Researcher: The target is a NusG-like N-terminal domain-containing protein from Mycoplasmatota: MENEMKWYMVTTIRGKEEKVVESLKNRVVSESLEEVISEFKVAMVPHITPSGKFKERNMFPGYIFVKMVMTNEAWFIVSCWIIRSKNKTYTSF

The starting binder is a nanobody, numbered sequentially along its chain: QVQLVESGGGLVQAGDSLRLSCAASGRTSSNYLTGWFRQALGKEREFVAVISSSGSSTYYTDSVKGRFTISRDNAKNTVYLQMNSLKPEDTAVYYCARIDPPPTPGGIITVEVAYWGQGTQVTVSS

The predicted pose of the binder on its target:
């Protein structure tokens, strides 16, 4: 059912996941699309380094998680953000 | 299956205009994007412009904003790229592309091109 709110994994540039989430949140608010694009996550999980320090690790580098209804507007906004970030490499079939 | 056929390419002088067409045939779905990409000799294929299936939303790469306009005529199932104020750096093979959303709800959104056209050459001489 396309009118259901679902979690999607969205590709992005590795290492920029939190910046992408911040930017996409701002765009969703400015387009008044909060009802159809409701949540954003980066899958950060704590782990302990060999030196014993507590750090966070991205379990899915190059992805963010977006909770959304797949409407035309939501698809367009998310797609254009990905296209902007991947501008140079649309060569696969 | 969707088939995309580009037309309207050619040789023009800097400052000229050219209009590309992309005729689509085969099965259509809702909620897709159609766009234009280009590839200059020796370079990677790059994004130019994209339009929503309804035609209400468009997005352009920075180097063509204000010069190129993407539009569609859904009665003809055709997408157009109006290219004004052409520059030698716009010389490339222009490809029509279709981008589909994930086939299943809750999938991975990669924004990969599902179907490419064969390309049409645009050459802009100075």
């Amino acid at each position: 059912m396309e009118n259901e709110m679902k979690w999607y994994m969205v590709t992005t540039i590795r290492g920029k996941e939190e910046k992408v989430v911040e930017s996409l949140k701002n765009r969703v608010v400015s387009e008044s699309l909060e009802e159809v694009i409701s949540e954003f996550k980066v899958a950060m999980v704590p782990h302990i380094t060999p030196s014993g320090k507590f750090k966070e690790r991205n379990m899915f580098p190059g992805y963010i998680f977006v909770k959304m209804v797949m409407t035309n507007e939501a698809w367009f906004i998310v797609s254009c953000w990905i296209i902007r970030s991947k501008n140079k490499t649309y060569t696969s079939f | 299956q969707v088939q995309l056929v580009e037309s309207g390419g050619g040789l023009v002088q800097a400052g000229d205009s050219l209009r590309l067409s992309c005729a689509a045939s085969g099965r259509t779905s809702s909620n897709y994007l159609t766009g234009w990409f280009r590839q200059a000799l020796g370079k990677e294929r790059e994004f130019v412009a994209v339009i929503s299936s309804s035609g209400s939303s468009t997005y352009y790469t920075d180097s063509v904003k204000g010069r190129f306009t993407i539009s569609r005529d859904n009665a003809k199932n055709t997408v157009y790229l109006q290219m004004n104020s052409l520059k030698p750096e716009d010389t490339a093979v222009y490809y029509c592309a279709r981008i589909d959303p994930p086939p299943t709800p809750g999938g991975i959104i990669t924004v990969e091109v599902a179907y490419w056209g064969q390309g049409t050459q645009v050459t802009v001489s100075s």

What does the site look like?

Modeller: All structures and binding outcomes here are computed, and none comes from an assay. The nanobody's CDR loops cover a helical stretch of the target that includes Asn72, Trp75, Phe76 and Ile83. CDR3 also pairs its backbone with the target strand carrying Met9 and Thr11.

Researcher: The first mutant has Ser57Leu in CDR2 and Ile99Leu in CDR3. The serine touches the target's Phe76, and the isoleucine its Trp75. What happens?

Modeller: Predicted binding is stronger, making this the running best. Leu57 reaches the target's Glu73 as well as Phe76, Leu99 makes a backbone hydrogen bond to Trp75, and new hydrogen bonds form to Asn72. Leucine may cover Phe76 better than serine, but neither replacement can be credited alone.

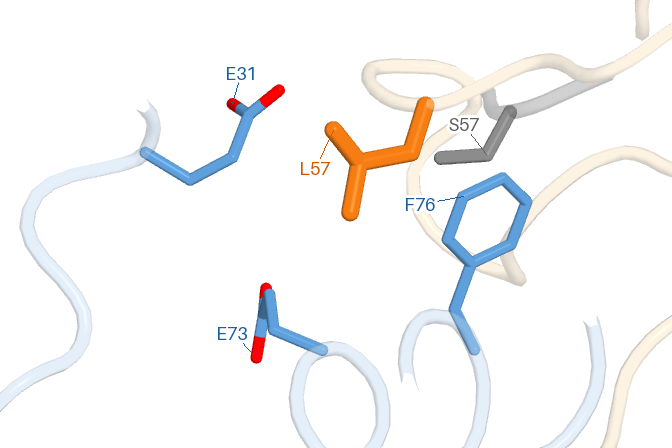
Ser57Leu near the target's Glu73 and Phe76, with the old side chain gray, the new one orange and target residues blue. The close-ups each come from a single predicted structure, whose polar contacts are dashed; the text follows the consensus of the predictions, so the two can differ.

Researcher: What about Thr58Leu and Tyr59Trp in CDR2? Thr58 grazes the target's Phe76, and Tyr59 rests on its Cys80.

Modeller: This mutant is predicted to bind much more weakly, with no reliable placement on the target. Tryptophan may be too bulky there.

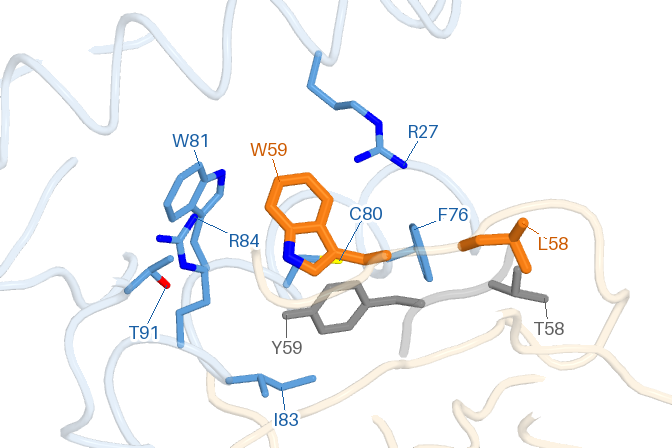
Tyr59Trp and Thr58Leu beside the target's Phe76, Cys80 and Arg84.

Researcher: In CDR3, Pro102 lies against the target's Met70 and Trp75, and Val111 against Ser79, Ile82 and Ile83. How do Pro102Val and Val111Trp fare?

Modeller: The calculation strongly disfavors them, and the binding mode becomes uncertain. A large indole ring probably crowds the helical surface that valine fits.

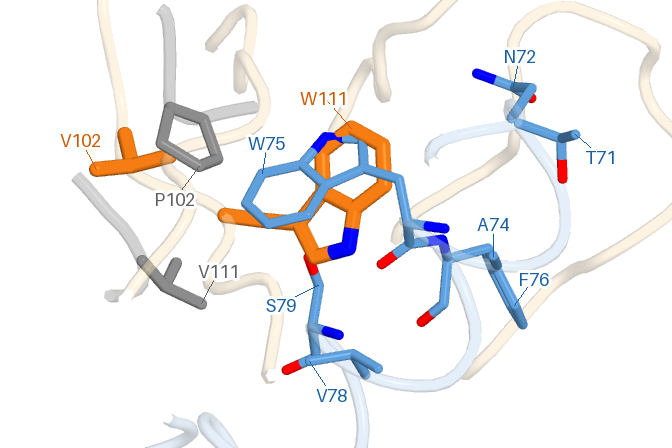
Val111Trp and Pro102Val laid onto the earlier pose, near the target's Trp75, Val78 and Ser79.

Researcher: Next come Asn31Ala in CDR1 and Asp100Phe in CDR3. Asn31 hydrogen-bonds to the target's Asn72 and Met70 backbone, while Asp100 brushes Trp75.

Modeller: Predicted binding is weaker. Both new residues only skim the target's Trp75, and binder residues 32 and 53 also lose hydrogen bonds to Asn72. New bonds to the target's Arg84 and Thr11 apparently do not compensate.

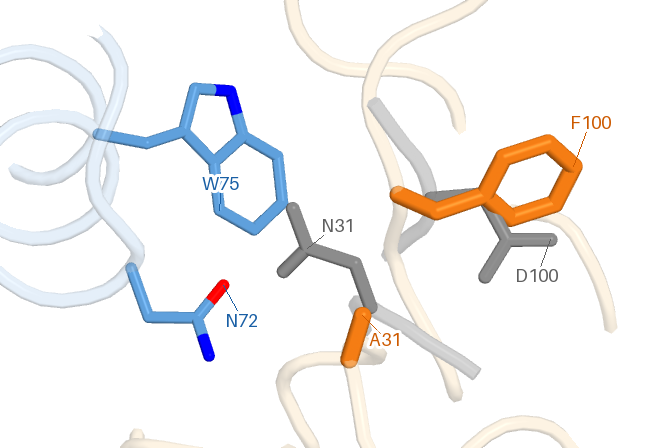
Asn31Ala and Asp100Phe near the target's Asn72 and Trp75, with the old binder laid onto the new pose.

Researcher: And Ser52Thr, Leu57Glu and Pro105Ala? Ser52 lightly touches the target's Asn72 and Phe76, Leu57 covers Glu73 and Phe76, and Pro105 meets Lys6.

Modeller: Expect a much weaker binder, with no dependable pose. Glu57 would put a negative charge beside the target's Glu73, one plausible cause.

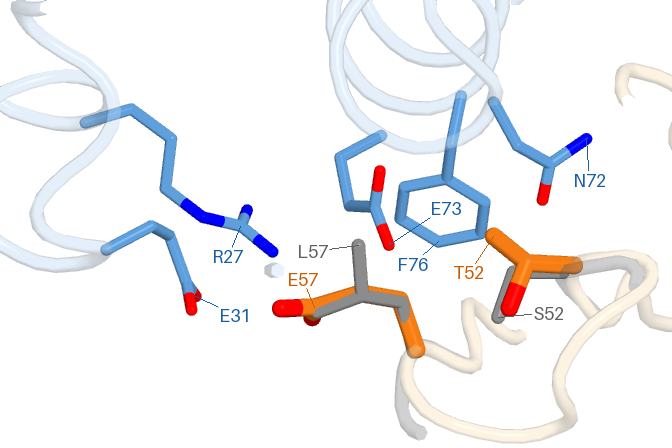
Leu57Glu and Ser52Thr laid onto the earlier pose, near the target's Asn72, Glu73 and Phe76.

Researcher: Tyr32 in CDR1 makes a backbone hydrogen bond to the target's Asn72, which Ser54 in CDR2 just reaches. What do Tyr32Phe and Ser54Thr do?

Modeller: Predicted binding is about the same, so the running best stays. Phe32 keeps the bond, which needs no tyrosine hydroxyl, and Thr54 remains peripheral.

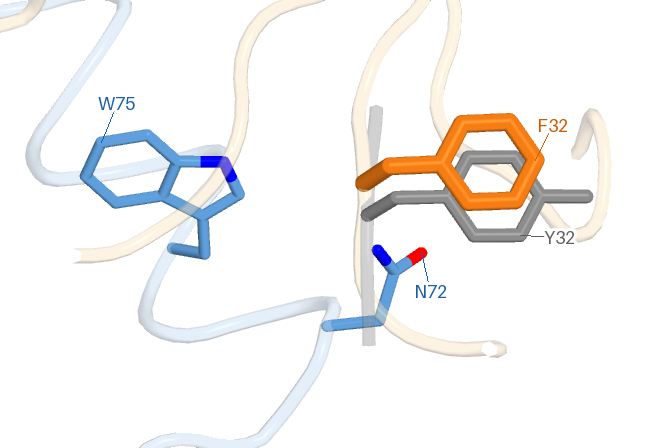
Tyr32Phe near the target's Asn72 and Trp75.

Researcher: Suppose Asn31Gln accompanies Leu57Glu, changing the residues that hydrogen-bond to the target's Met70 and Asn72 and cover its Glu73 and Phe76.

Modeller: The pair is predicted to weaken binding greatly, leaving no convincing complex. Glu57 is again suspect, though the longer amide at 31 could also misplace its bonds.

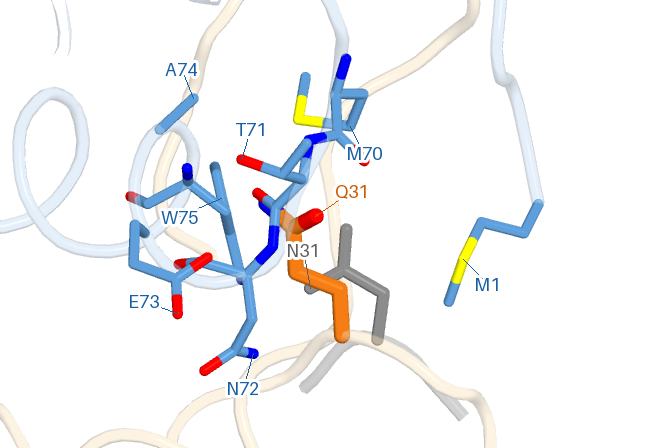
Asn31Gln laid onto the earlier pose, near the target's Met70 and Asn72.

Researcher: What of Leu57Phe with Ile109Thr? Leu57 sits on the target's Glu73 and Phe76. Ile109, in CDR3, nestles among its Tyr8, Val10, Met68, Met70, Trp75 and Val78, and pairs backbones with Met9.

Modeller: Predicted binding is far weaker, and the placement is unreliable. Small, polar threonine probably fills that hydrophobic pocket poorly, although Phe57 may contribute.

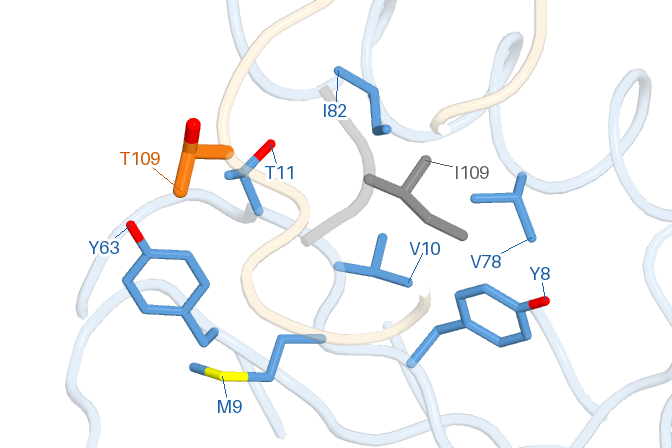
Ile109Thr laid onto the earlier pose, among the target's Tyr8, Val10, Val78 and Ile82.

Researcher: And Ile109Gln in that same pocket, with Asp100Val where aspartate grazes the target's Trp75?

Modeller: This too is strongly disfavored by the calculation, with no trustworthy pose. Burying an amide among nonpolar side chains is probably costly.

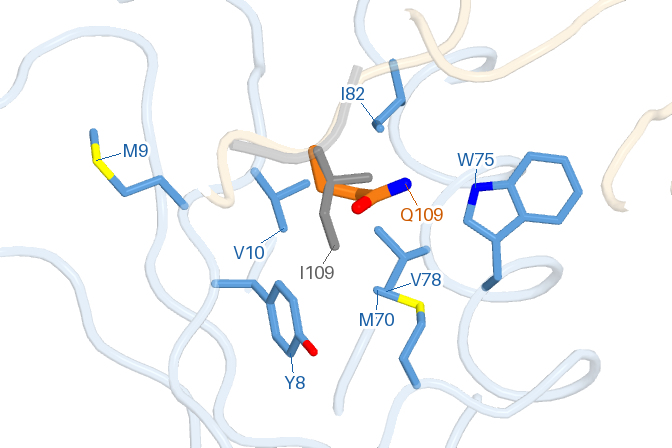
Ile109Gln among the target's Tyr8, Val10, Trp75 and Val78.

Researcher: Next are Leu57Ala and Pro101Met. Leu57 covers the target's Glu73 and Phe76, while Pro101 in CDR3 contacts its Met70 and Trp75.

Modeller: The mutant is expected to be a far weaker binder, and its position is unresolved. Alanine offers less surface, and losing proline may loosen the loop.

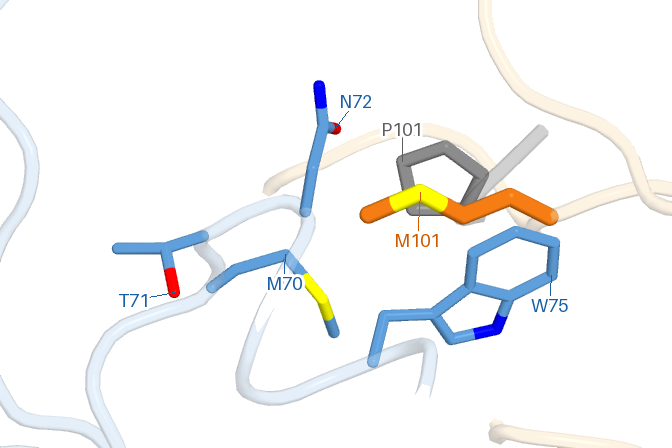
Pro101Met near the target's Met70 and Trp75.

Researcher: How about Asn31Ser and Gly106Asp? Asn31 bonds to the target's Met70 and Asn72, and Gly106 in CDR3 skims its Lys6, Trp7 and Tyr8.

Modeller: Predicted binding is much weaker, without a credible pose. Serine may be too short to keep those bonds, but the aspartate's share is unknown.

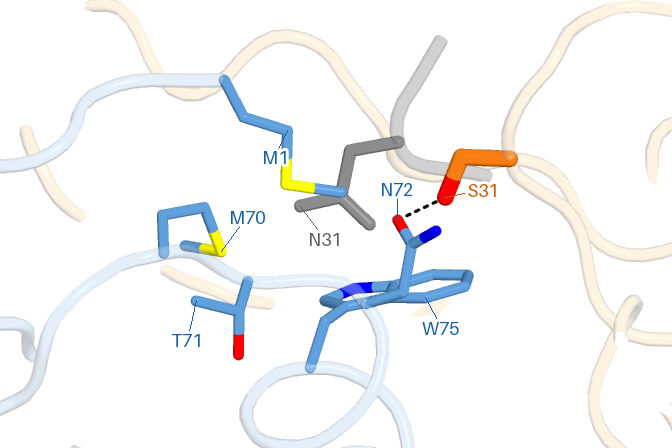
Asn31Ser near the target's Met70 and Asn72.

Researcher: Now take Tyr32Glu, Asp100Glu and Gly106Arg. Tyr32 has its backbone bond to the target's Asn72, Asp100 brushes Trp75, and Gly106 skims Lys6 through Tyr8.

Modeller: This mutant is predicted to bind more tightly and becomes the running best. None of the new residues contacts the target consistently, but the pose shifts. The binder's Phe47 gains a backbone hydrogen bond to the target's Asn87, Tyr59 meets Trp81, and Leu99 meets Ile83, while Asn31 lets go of Met70 and Asn72. The benefit seems indirect, and the contacts do not reveal which replacement causes it.

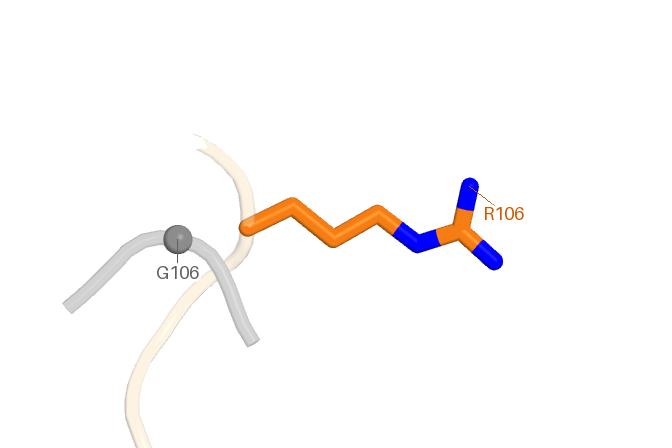
Gly106Arg, with the old binder laid onto the new pose and no target residue close enough to draw.

Researcher: From there, what about Pro102Tyr and Gly107Arg in CDR3? Pro102 now has no stable contact, and Gly107 pairs backbones with the target's Met9.

Modeller: They are predicted to weaken binding. Tyr102 finds no lasting partner. Arg107 keeps the backbone bond and touches the target's Tyr8 and Lys6, where the like charges may repel.

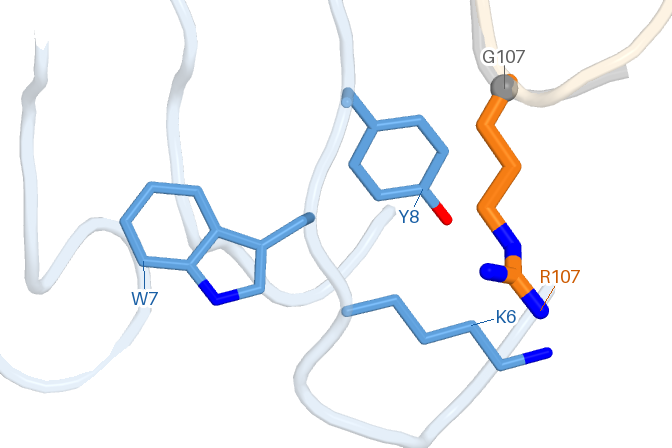
Gly107Arg beside the target's Lys6, Trp7 and Tyr8.

Researcher: And Gly107Arg, at that same pairing with the target's Met9, together with Glu100Asp, where glutamate makes no regular contact?

Modeller: Predicted binding is again weaker. Asp100 stays free, Arg107 keeps its bond and lies against the target's Lys6, and the binder's Val111 loses a backbone hydrogen bond to Tyr90. Arginine, common to both mutants, is the likelier cause.

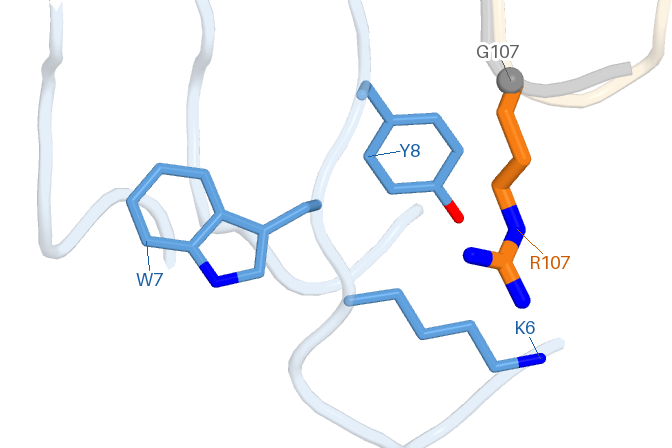
Gly107Arg next to the target's Lys6 and Tyr8.

Researcher: Leu57 now rests on the target's Phe76, and Val113 in CDR3 on its Tyr90. What follows from Leu57Asn and Val113Arg?

Modeller: The mutant is predicted to bind far more weakly, and no clear pose emerges. Both replacements put polar groups against aromatic rings, probably sacrificing hydrophobic contact.

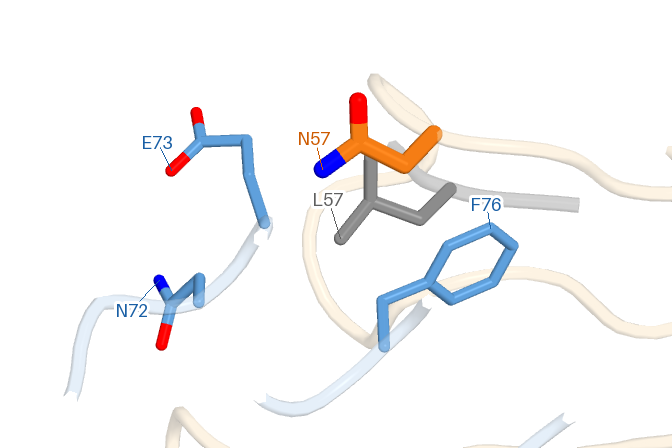
Leu57Asn near the target's Glu73 and Phe76.

Researcher: Consider Tyr59Glu and Ile109Tyr. Tyr59 touches the target's Phe76, Cys80 and Trp81 and hydrogen-bonds to Arg84. Ile109 fills its pocket and pairs backbones with the target's Met9 and Thr11.

Modeller: Predicted binding is much weaker. Glu59 forms salt bridges with the target's Arg27 and Arg84 but leaves Phe76 and Trp81. Tyr109 keeps the pairing and hydrogen-bonds to Trp75 and Ser79, but loses Tyr8, Met68 and Met70. The binder's bonds from Phe47 to Asn87 and Thr110 to Lys86 also disappear. The new polar contacts apparently cannot repay these losses.

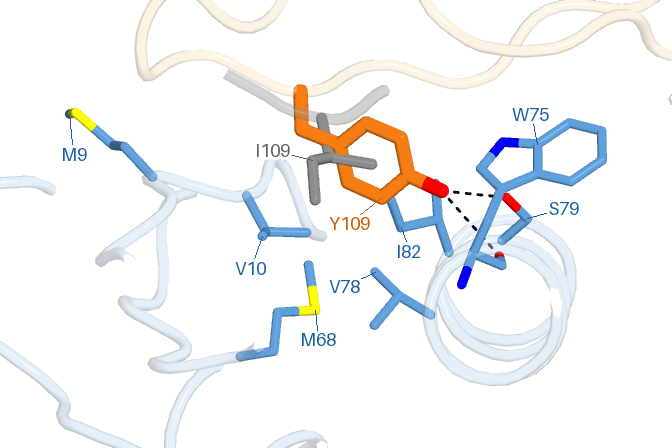
Ile109Tyr among the target's Val10, Trp75, Val78 and Ser79.

Researcher: What about Pro102Tyr with Pro103Ile? Neither CDR3 proline holds a contact with the target.

Modeller: The calculation favors this mutant, which becomes the running best. Ile103 settles against the target's Trp75, and Tyr102 grazes it. The binder's Ile108 gains Met9, while Ile109 gains Trp75 and a bond to Thr11 but gives up Met68 and Met70. Nonpolar cover for Trp75 plausibly helps, though the replacements' separate effects are unknown.

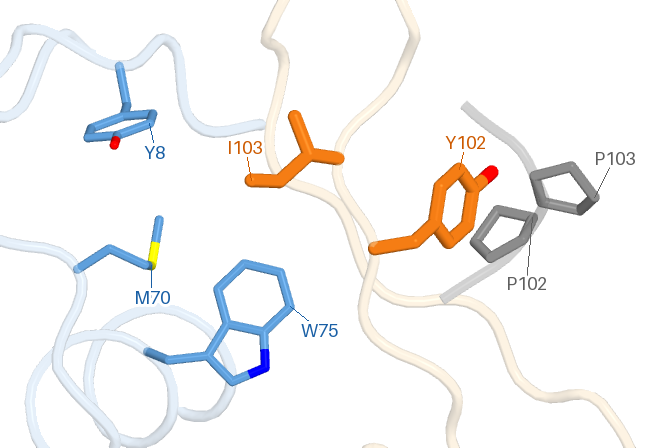
Pro103Ile and Pro102Tyr near the target's Tyr8, Met70 and Trp75, with the old binder laid onto the new pose.

Researcher: And Tyr59Phe, Pro101Leu and Ile108Phe? Tyr59 touches the target's Arg27, Phe76, Cys80, Trp81 and Arg84. Pro101 meets Trp75, and Ile108 meets Met9 and Tyr63.

Modeller: Expect a far weaker binder, with no reliable pose. The lost hydroxyl, a looser loop or crowding at 108 could each be responsible.

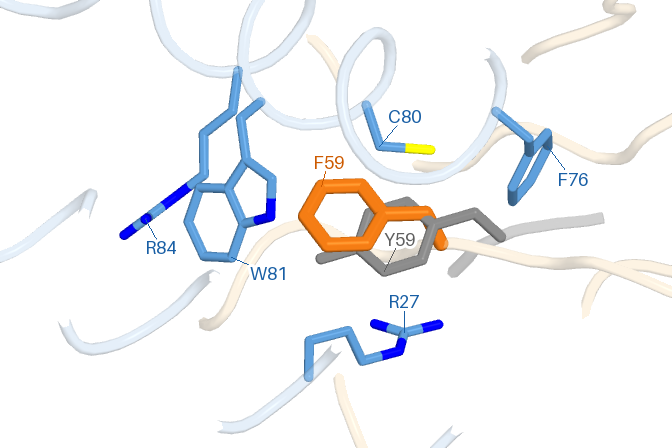
Tyr59Phe among the target's Arg27, Phe76, Cys80, Trp81 and Arg84.

Researcher: Which design is best overall, and what does this target want?

Modeller: The best carries Tyr32Glu, Ser57Leu, Ile99Leu, Asp100Glu, Pro102Tyr, Pro103Ile and Gly106Arg. It is predicted to bind much more tightly than the start, with moderate confidence in its interface: QVQLVESGGGLVQAGDSLRLSCAASGRTSSNELTGWFRQALGKEREFVAVISSSGSLTYYTDSVKGRFTISRDNAKNTVYLQMNSLKPEDTAVYYCARLEPYITPRGIITVEVAYWGQGTQVTVSS

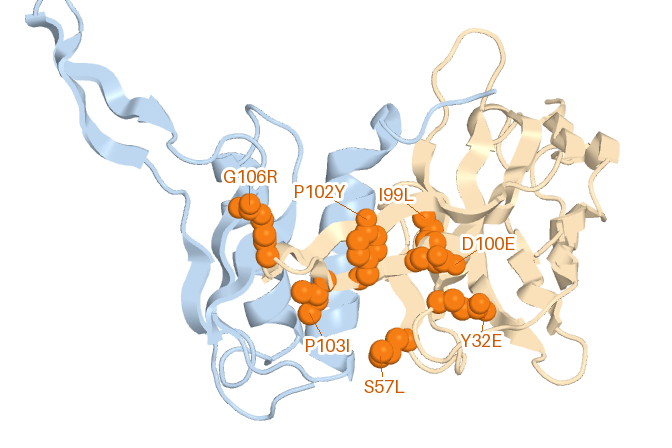
The final complex, with the target pale blue, the binder pale orange and side chains that differ from the start as orange spheres.

The predictions favor a largely hydrophobic interface held in register by backbone pairing with the target's Met9 and Thr11. In CDR3, they favor Ile109 in the pocket formed by the target's Tyr8, Val10, Trp75, Val78 and Ile82. Nearby, they favor Pro101 and Ile103 on Trp75, and compact aliphatic residues at 99 and 111 against Ile83. In CDR2, Leu57 suits the target's Phe76, and Tyr59 spans the patch around Trp81 and Arg84. Val113 and the framework's Phe37 and Trp116 cover the target's Tyr90.

Mutants with polar residues at 109, tryptophan at 111, arginine at 107 or 113, or replacements of Leu57 or Tyr59 are disfavored. Every mutant combines replacements, so these single-position preferences remain inferences.